# Editing a minibinder against an Rrf2 family regulator

The target is an Rrf2 family transcriptional regulator from Lachnospiraceae.

Target sequence: MKISTKGRYGLRALVDLAVNVSGQPVPLTAIAARQRMSVNYLEQVFGQLRRGGILQSTKGAGGGYSLSRDPSCITVREILEVLEGPFCITDADRDGREDKISRAVRALLWEEIDRRTACLLEEKTLNDLIKKEADPDNAGKQVHAETDA

Starting binder sequence: GMSAEEAKKYYEKQKEEFKILKQDPENVRPVRDHLKEVKEVLDELIAQAKREPPSREMRRVIKNIKRHYKEGKKDLRRLEREKRRREQ

All structures here are computed, and every verdict on binding comes from a predicted interface rather than a measurement.

## The helices facing the target

What happens with E40->P, in the binder's second helix?

Prediction: The candidate scores far below the starting design, which remains the working design. E40 forms a salt bridge with target K2, whereas the proline version cannot be placed reliably on the target. Proline removes the charge and tends to disrupt helices, and either effect could be responsible.

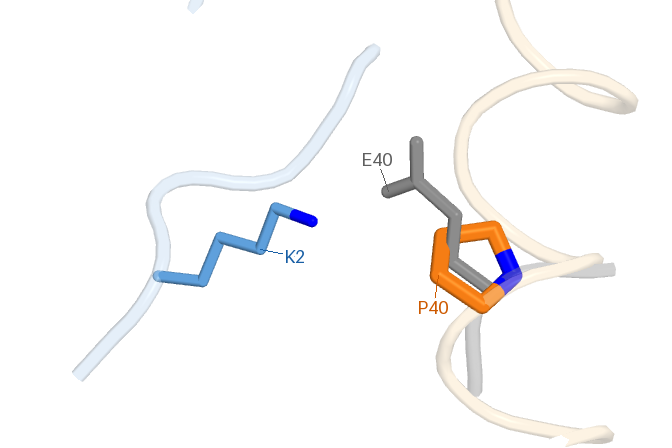
E40->P near target K2, overlaid on the earlier pose, with the old side chain gray, the new one orange and target residues blue. Throughout, dashed lines are the polar contacts of just the one model drawn; the text follows the consensus of the predictions, so the two can differ.

How do K13->N and I20->Q fare together in the first helix?

Prediction: They score far below the working design. Binder K13 hydrogen-bonds to the backbone of target E84, and I20 rests against target Y41 and Q44. After the edits, no dependable binding arrangement emerges. Losing lysine's reach or isoleucine's hydrophobic surface may matter, but the two are not separated here.

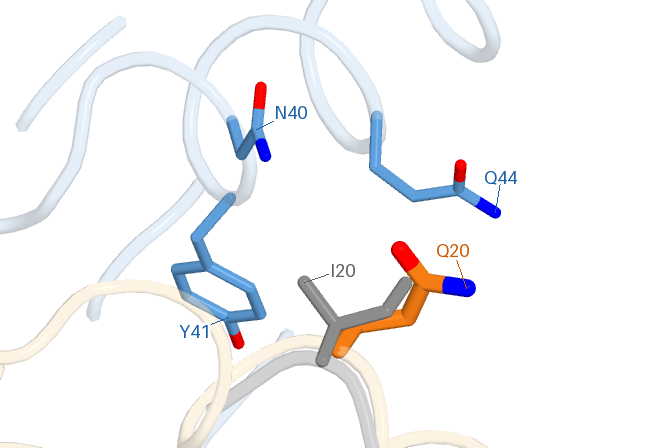
I20->Q, superimposed on the earlier pose, with target N40, Y41 and Q44.

What does reversing a first-helix charge with E6->R do?

Prediction: This candidate scores above the working design and replaces it. E6 only grazes target A92, while R6 lies against target D91, where a positive side chain plausibly suits the acidic neighbour. Binder D33 also gains a backbone hydrogen bond to target T5.

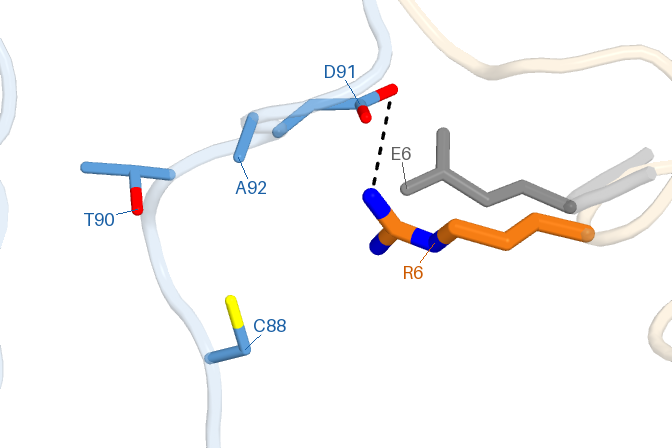
E6->R with target C88, T90, D91 and A92.

Does shortening a second-helix acid, E37->D, matter?

Prediction: It scores about level with the working design and is not kept. Both acids hydrogen-bond to target T5, including its backbone. Aspartate trades packing against target S4 for a salt bridge with R8 and a backbone hydrogen bond to K2, and binder H34 gains a backbone hydrogen bond to T5. These added contacts bring no evident advantage.

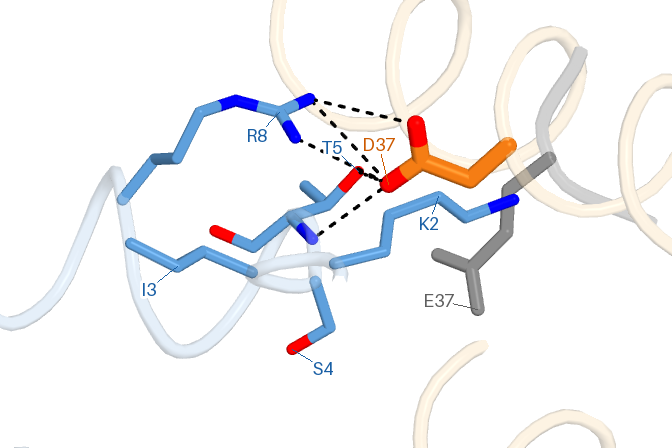
E37->D with target K2, I3, S4, T5 and R8.

## The binder's first loop and its surroundings

What follows from N27->D in the loop between the first two helices?

Prediction: The edit scores far below the working design. N27 nestles against target S38, hydrogen-bonding to both its side chain and its backbone, but with D27 the binder's placement is uncertain. Aspartate is similar in size yet charged, and lacks the amide's hydrogen-bond donor, which this site probably needs.

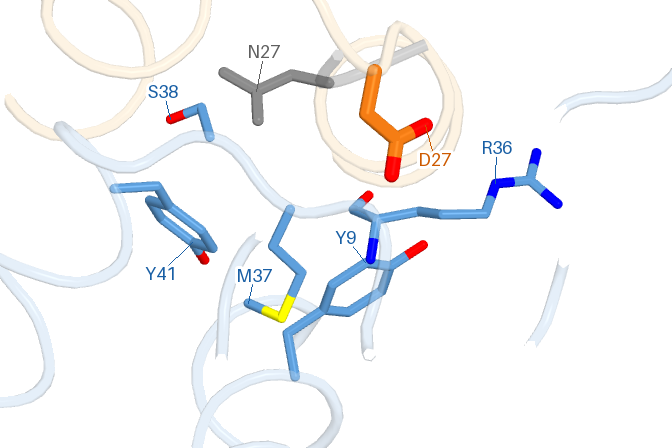
N27->D with target Y9, R36, M37, S38 and Y41.

And G1->N at the binder's tip, combined with P30->G in the second helix?

Prediction: Together they score far below the working design. G1 only brushes target D91, while P30 sits against the ring of target Y9. The edited binder finds no convincing position. Replacing rigid proline with flexible glycine is a plausible cause, though neither edit is tested alone.

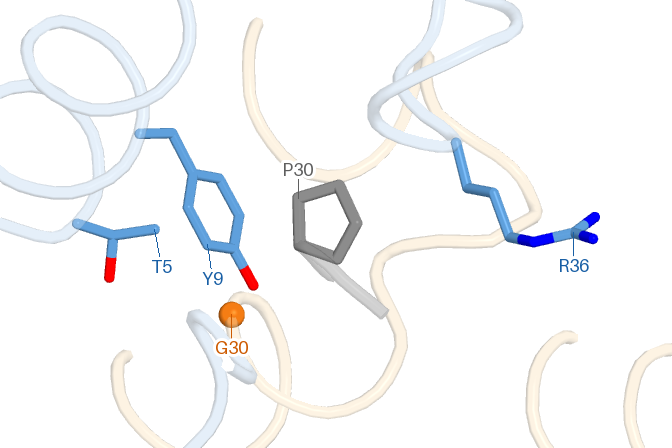
P30->G with target T5, Y9 and R36.

How does the loop respond to D24->L?

Prediction: Leucine scores far below the working design. D24 lies against target S38, whereas the leucine version yields no trustworthy complex. A branched hydrophobic side chain may fit poorly in these polar surroundings, or may alter the loop's shape.

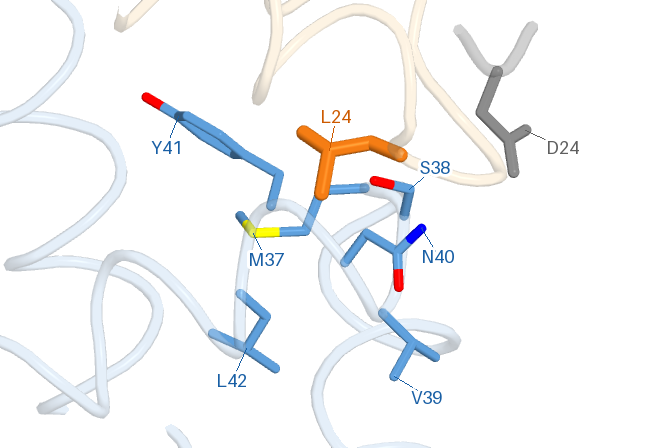
D24->L, overlaid on the earlier pose, with target M37, S38, V39, N40, Y41 and L42.

What about D24->S at the same position?

Prediction: Serine scores above the working design and is carried forward alongside R6. It makes less contact with target S38 than aspartate does, while binder R29 gains a hydrogen bond to target Y9. The benefit may be indirect, with a small polar residue letting the loop settle.

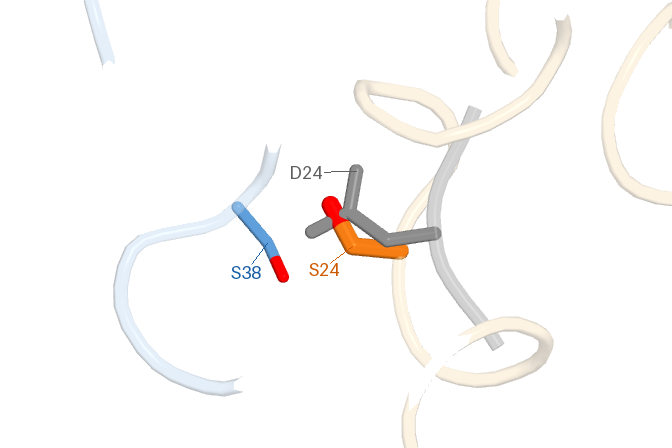
D24->S beside target S38.

## Along the helical bundle

What comes of trimming the first helix's I20 with I20->V?

Prediction: The candidate scores about the same as the working design, so I20 stays. Isoleucine touches target N40, Y41 and Q44, and valine retains N40 and Y41. Contact with Q44 seems dispensable while a hydrophobic group still meets Y41.

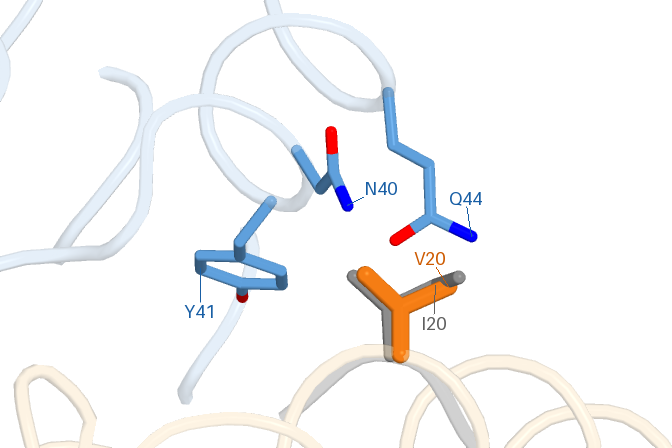
I20->V with target N40, Y41 and Q44.

Where does R29->P, early in the second helix, leave the design?

Prediction: It scores roughly even with the working design and is set aside. R29 hydrogen-bonds to target Y9 and touches E146, but lies near the target's like-charged R12. Proline instead leans on target R36, and binder H34 gains a backbone hydrogen bond to target T5. These changes may cancel, and helices often tolerate proline near their start.

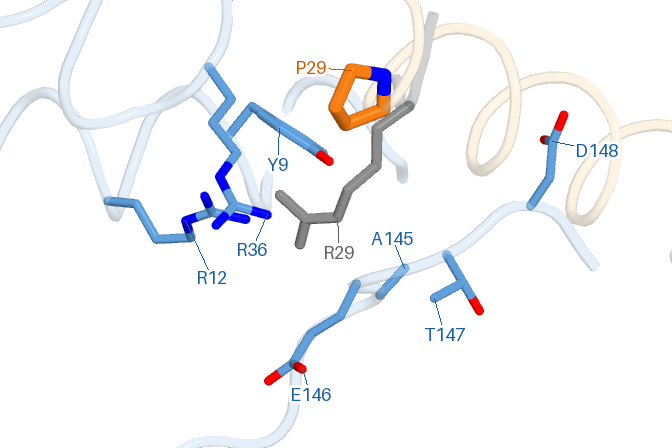
R29->P with target Y9, R12, R36, A145, E146, T147 and D148.

Does D75->E in the third helix make a difference?

Prediction: The edit scores neither clearly above nor below the working design and is dropped. Neither acid holds a lasting contact with the target. Binder R29 loses its hydrogen bond to target Y9, suggesting that this bond is not essential.

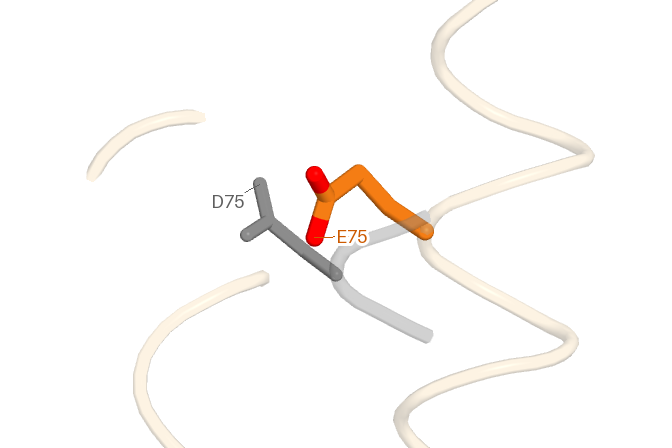
D75->E, with no target residue near enough to draw.

What is the effect of E17->S in the first helix?

Prediction: It scores on a par with the working design, which keeps E17. Glutamate contacts target K6 and hydrogen-bonds to Y41, while serine only skims K6, Y41 and Q44. Binder N27 also loses its packing against target S38. The contacts do not explain why these losses are tolerated.

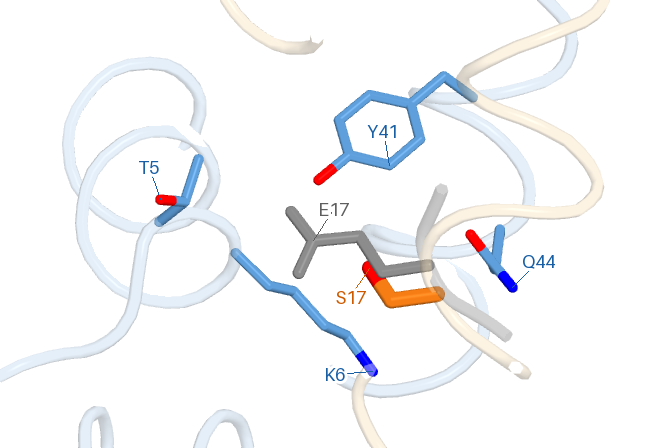
E17->S with target T5, K6, Y41 and Q44.

What if E17->D and E37->D shorten an acid on each of the first two helices?

Prediction: The pair scores above the working design, and both edits are adopted. D17 still touches target K6 and now forms a salt bridge with it, giving up the hydrogen bond to Y41. D37 keeps the hydrogen bonds to target T5 and exchanges packing against S4 for salt bridges with K2 and R8. Binder H34 gains a backbone hydrogen bond to T5, while K13 loses its bond to the backbone of target E84.

The shorter acids may meet this basic patch at more suitable distances. E37->D alone made no clear difference earlier, but E17->D is never tried alone, so the credit belongs to the pair.

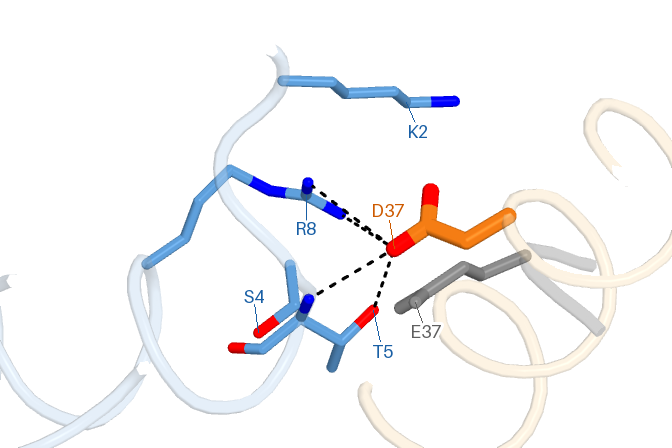
E37->D with target K2, S4, T5 and R8.

## The interface rim and the target's N-terminal patch

How does P53->D, in the binder's second loop, turn out?

Prediction: It scores much like the working design and is not retained. P53 has only a glancing contact with target R97, and aspartate makes no stable contact despite its complementary charge. Binder D37 loses its salt bridge with target K2 at no apparent cost.

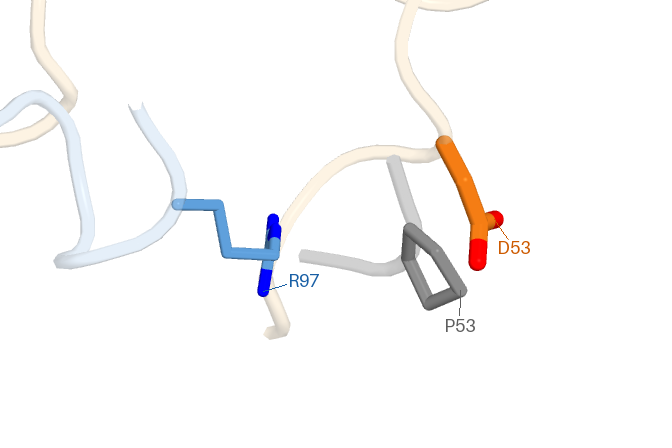
P53->D near target R97.

What happens when E5->D in the first helix accompanies D37->N in the second?

Prediction: This candidate scores below the working design. Binder position 5 loses a faint contact with target R94. N37 merely brushes target K2, I3, S4 and T5, without aspartate's salt bridges or hydrogen bonds, although binder D33 picks up a salt bridge with target R8. Neutralizing position 37 is the likelier cause, but the paired edits leave that unproven.

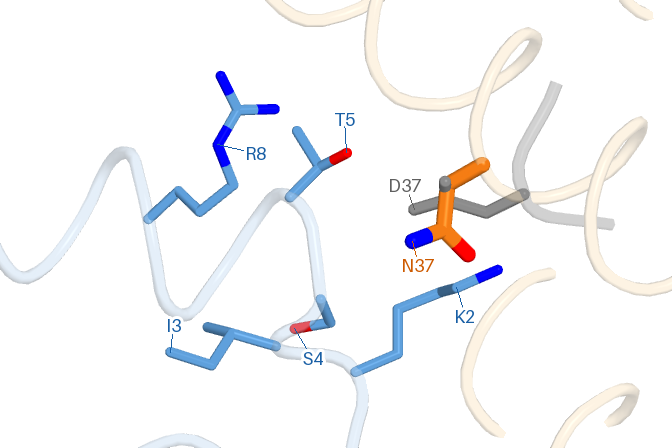
D37->N with target K2, I3, S4, T5 and R8.

And a charge reversal in the first helix, E5->R?

Prediction: Arginine scores about level with the working design, so E5 remains. The light contact with target R94 disappears and nothing lasting replaces it, which suggests this position contributes little.

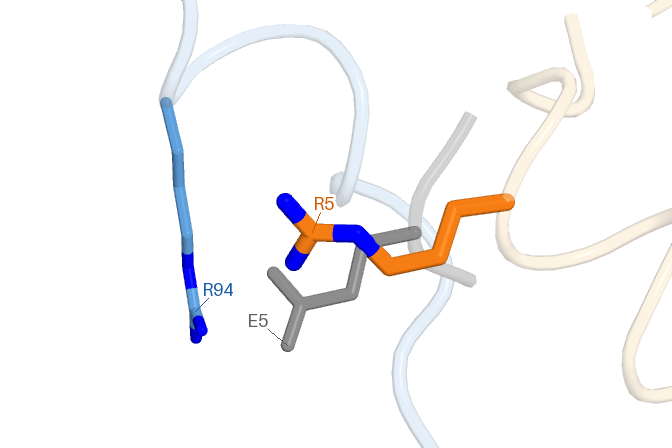
E5->R near target R94.

What do R6->Y in the first helix and S24->E in the first loop do together?

Prediction: They score close to the working design, and neither is kept. By now R6 only grazes target D91, as does tyrosine. Where S24 skims target S38, glutamate rests against S38 and N40 and hydrogen-bonds to N40. This fits a preference for polar residues at position 24, though the two edits could offset each other.

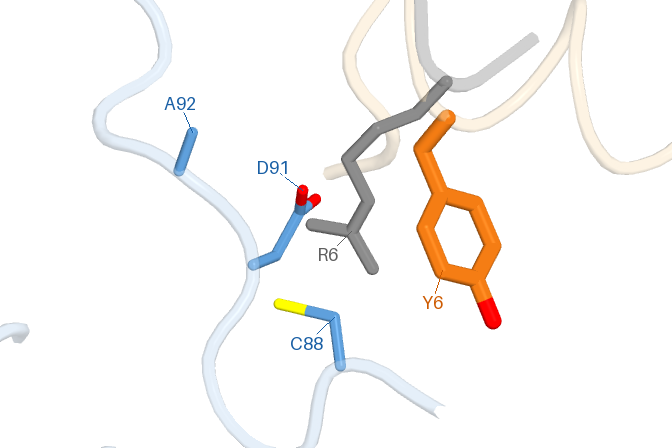
R6->Y with target C88, D91 and A92.

How does E52->R in the second loop compare?

Prediction: It scores about the same as the working design and is left out. Neither side chain engages the target consistently, so the charge here probably matters little.

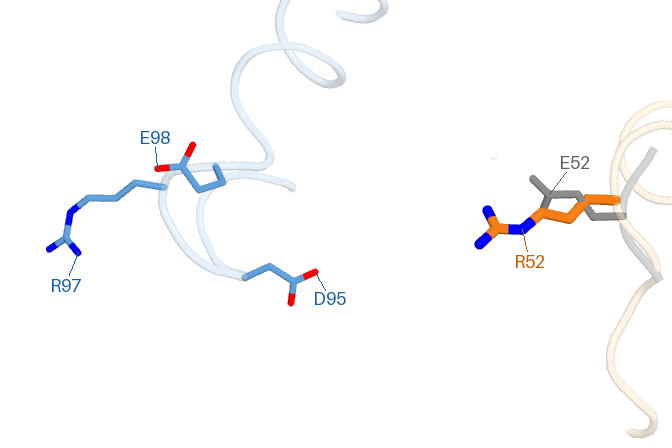
E52->R with target D95, R97 and E98.

## The whole interface

The best design carries E6->R, E17->D, D24->S and E37->D. It scores far above the starting design, and its interface is predicted with confidence.

Final binder sequence: GMSAERAKKYYEKQKEDFKILKQSPENVRPVRDHLKDVKEVLDELIAQAKREPPSREMRRVIKNIKRHYKEGKKDLRRLEREKRRREQ

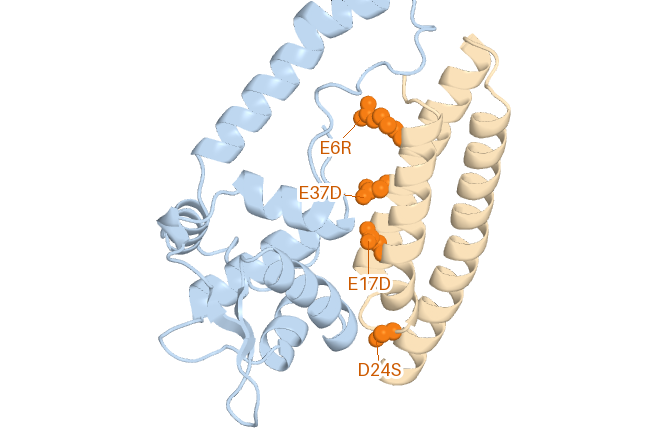
The final complex, with the target pale blue, the binder pale orange and side chains that differ from the start as orange spheres.

The predictions favor acids facing the target's basic N-terminal region. Binder D17 pairs with target K6, D37 with K2 and R8, and E40 with K2, while binder D33, H34 and D37 hydrogen-bond to target T5. Near the target's acids, positive residues appear to suit: binder K13 pairs with target E84, and arginine is preferred to glutamate at position 6, near target D91.

The modelled interface also covers the target's tyrosines, with hydrophobic binder I20 and L21 against Y41, and P30 and hydrogen-bonding D33 against Y9. Valine serves about equally at position 20. Beside target S38, the predictions favor an amide at binder position 27 and a polar residue such as serine at 24.

They disfavor proline at binder position 40, aspartate at 27 and leucine at 24, as well as K13->N with I20->Q, G1->N with P30->G, and E5->D with D37->N. The single edits tried at positions 5, 52, 53 and 75, on or beyond the rim, leave predicted binding about unchanged.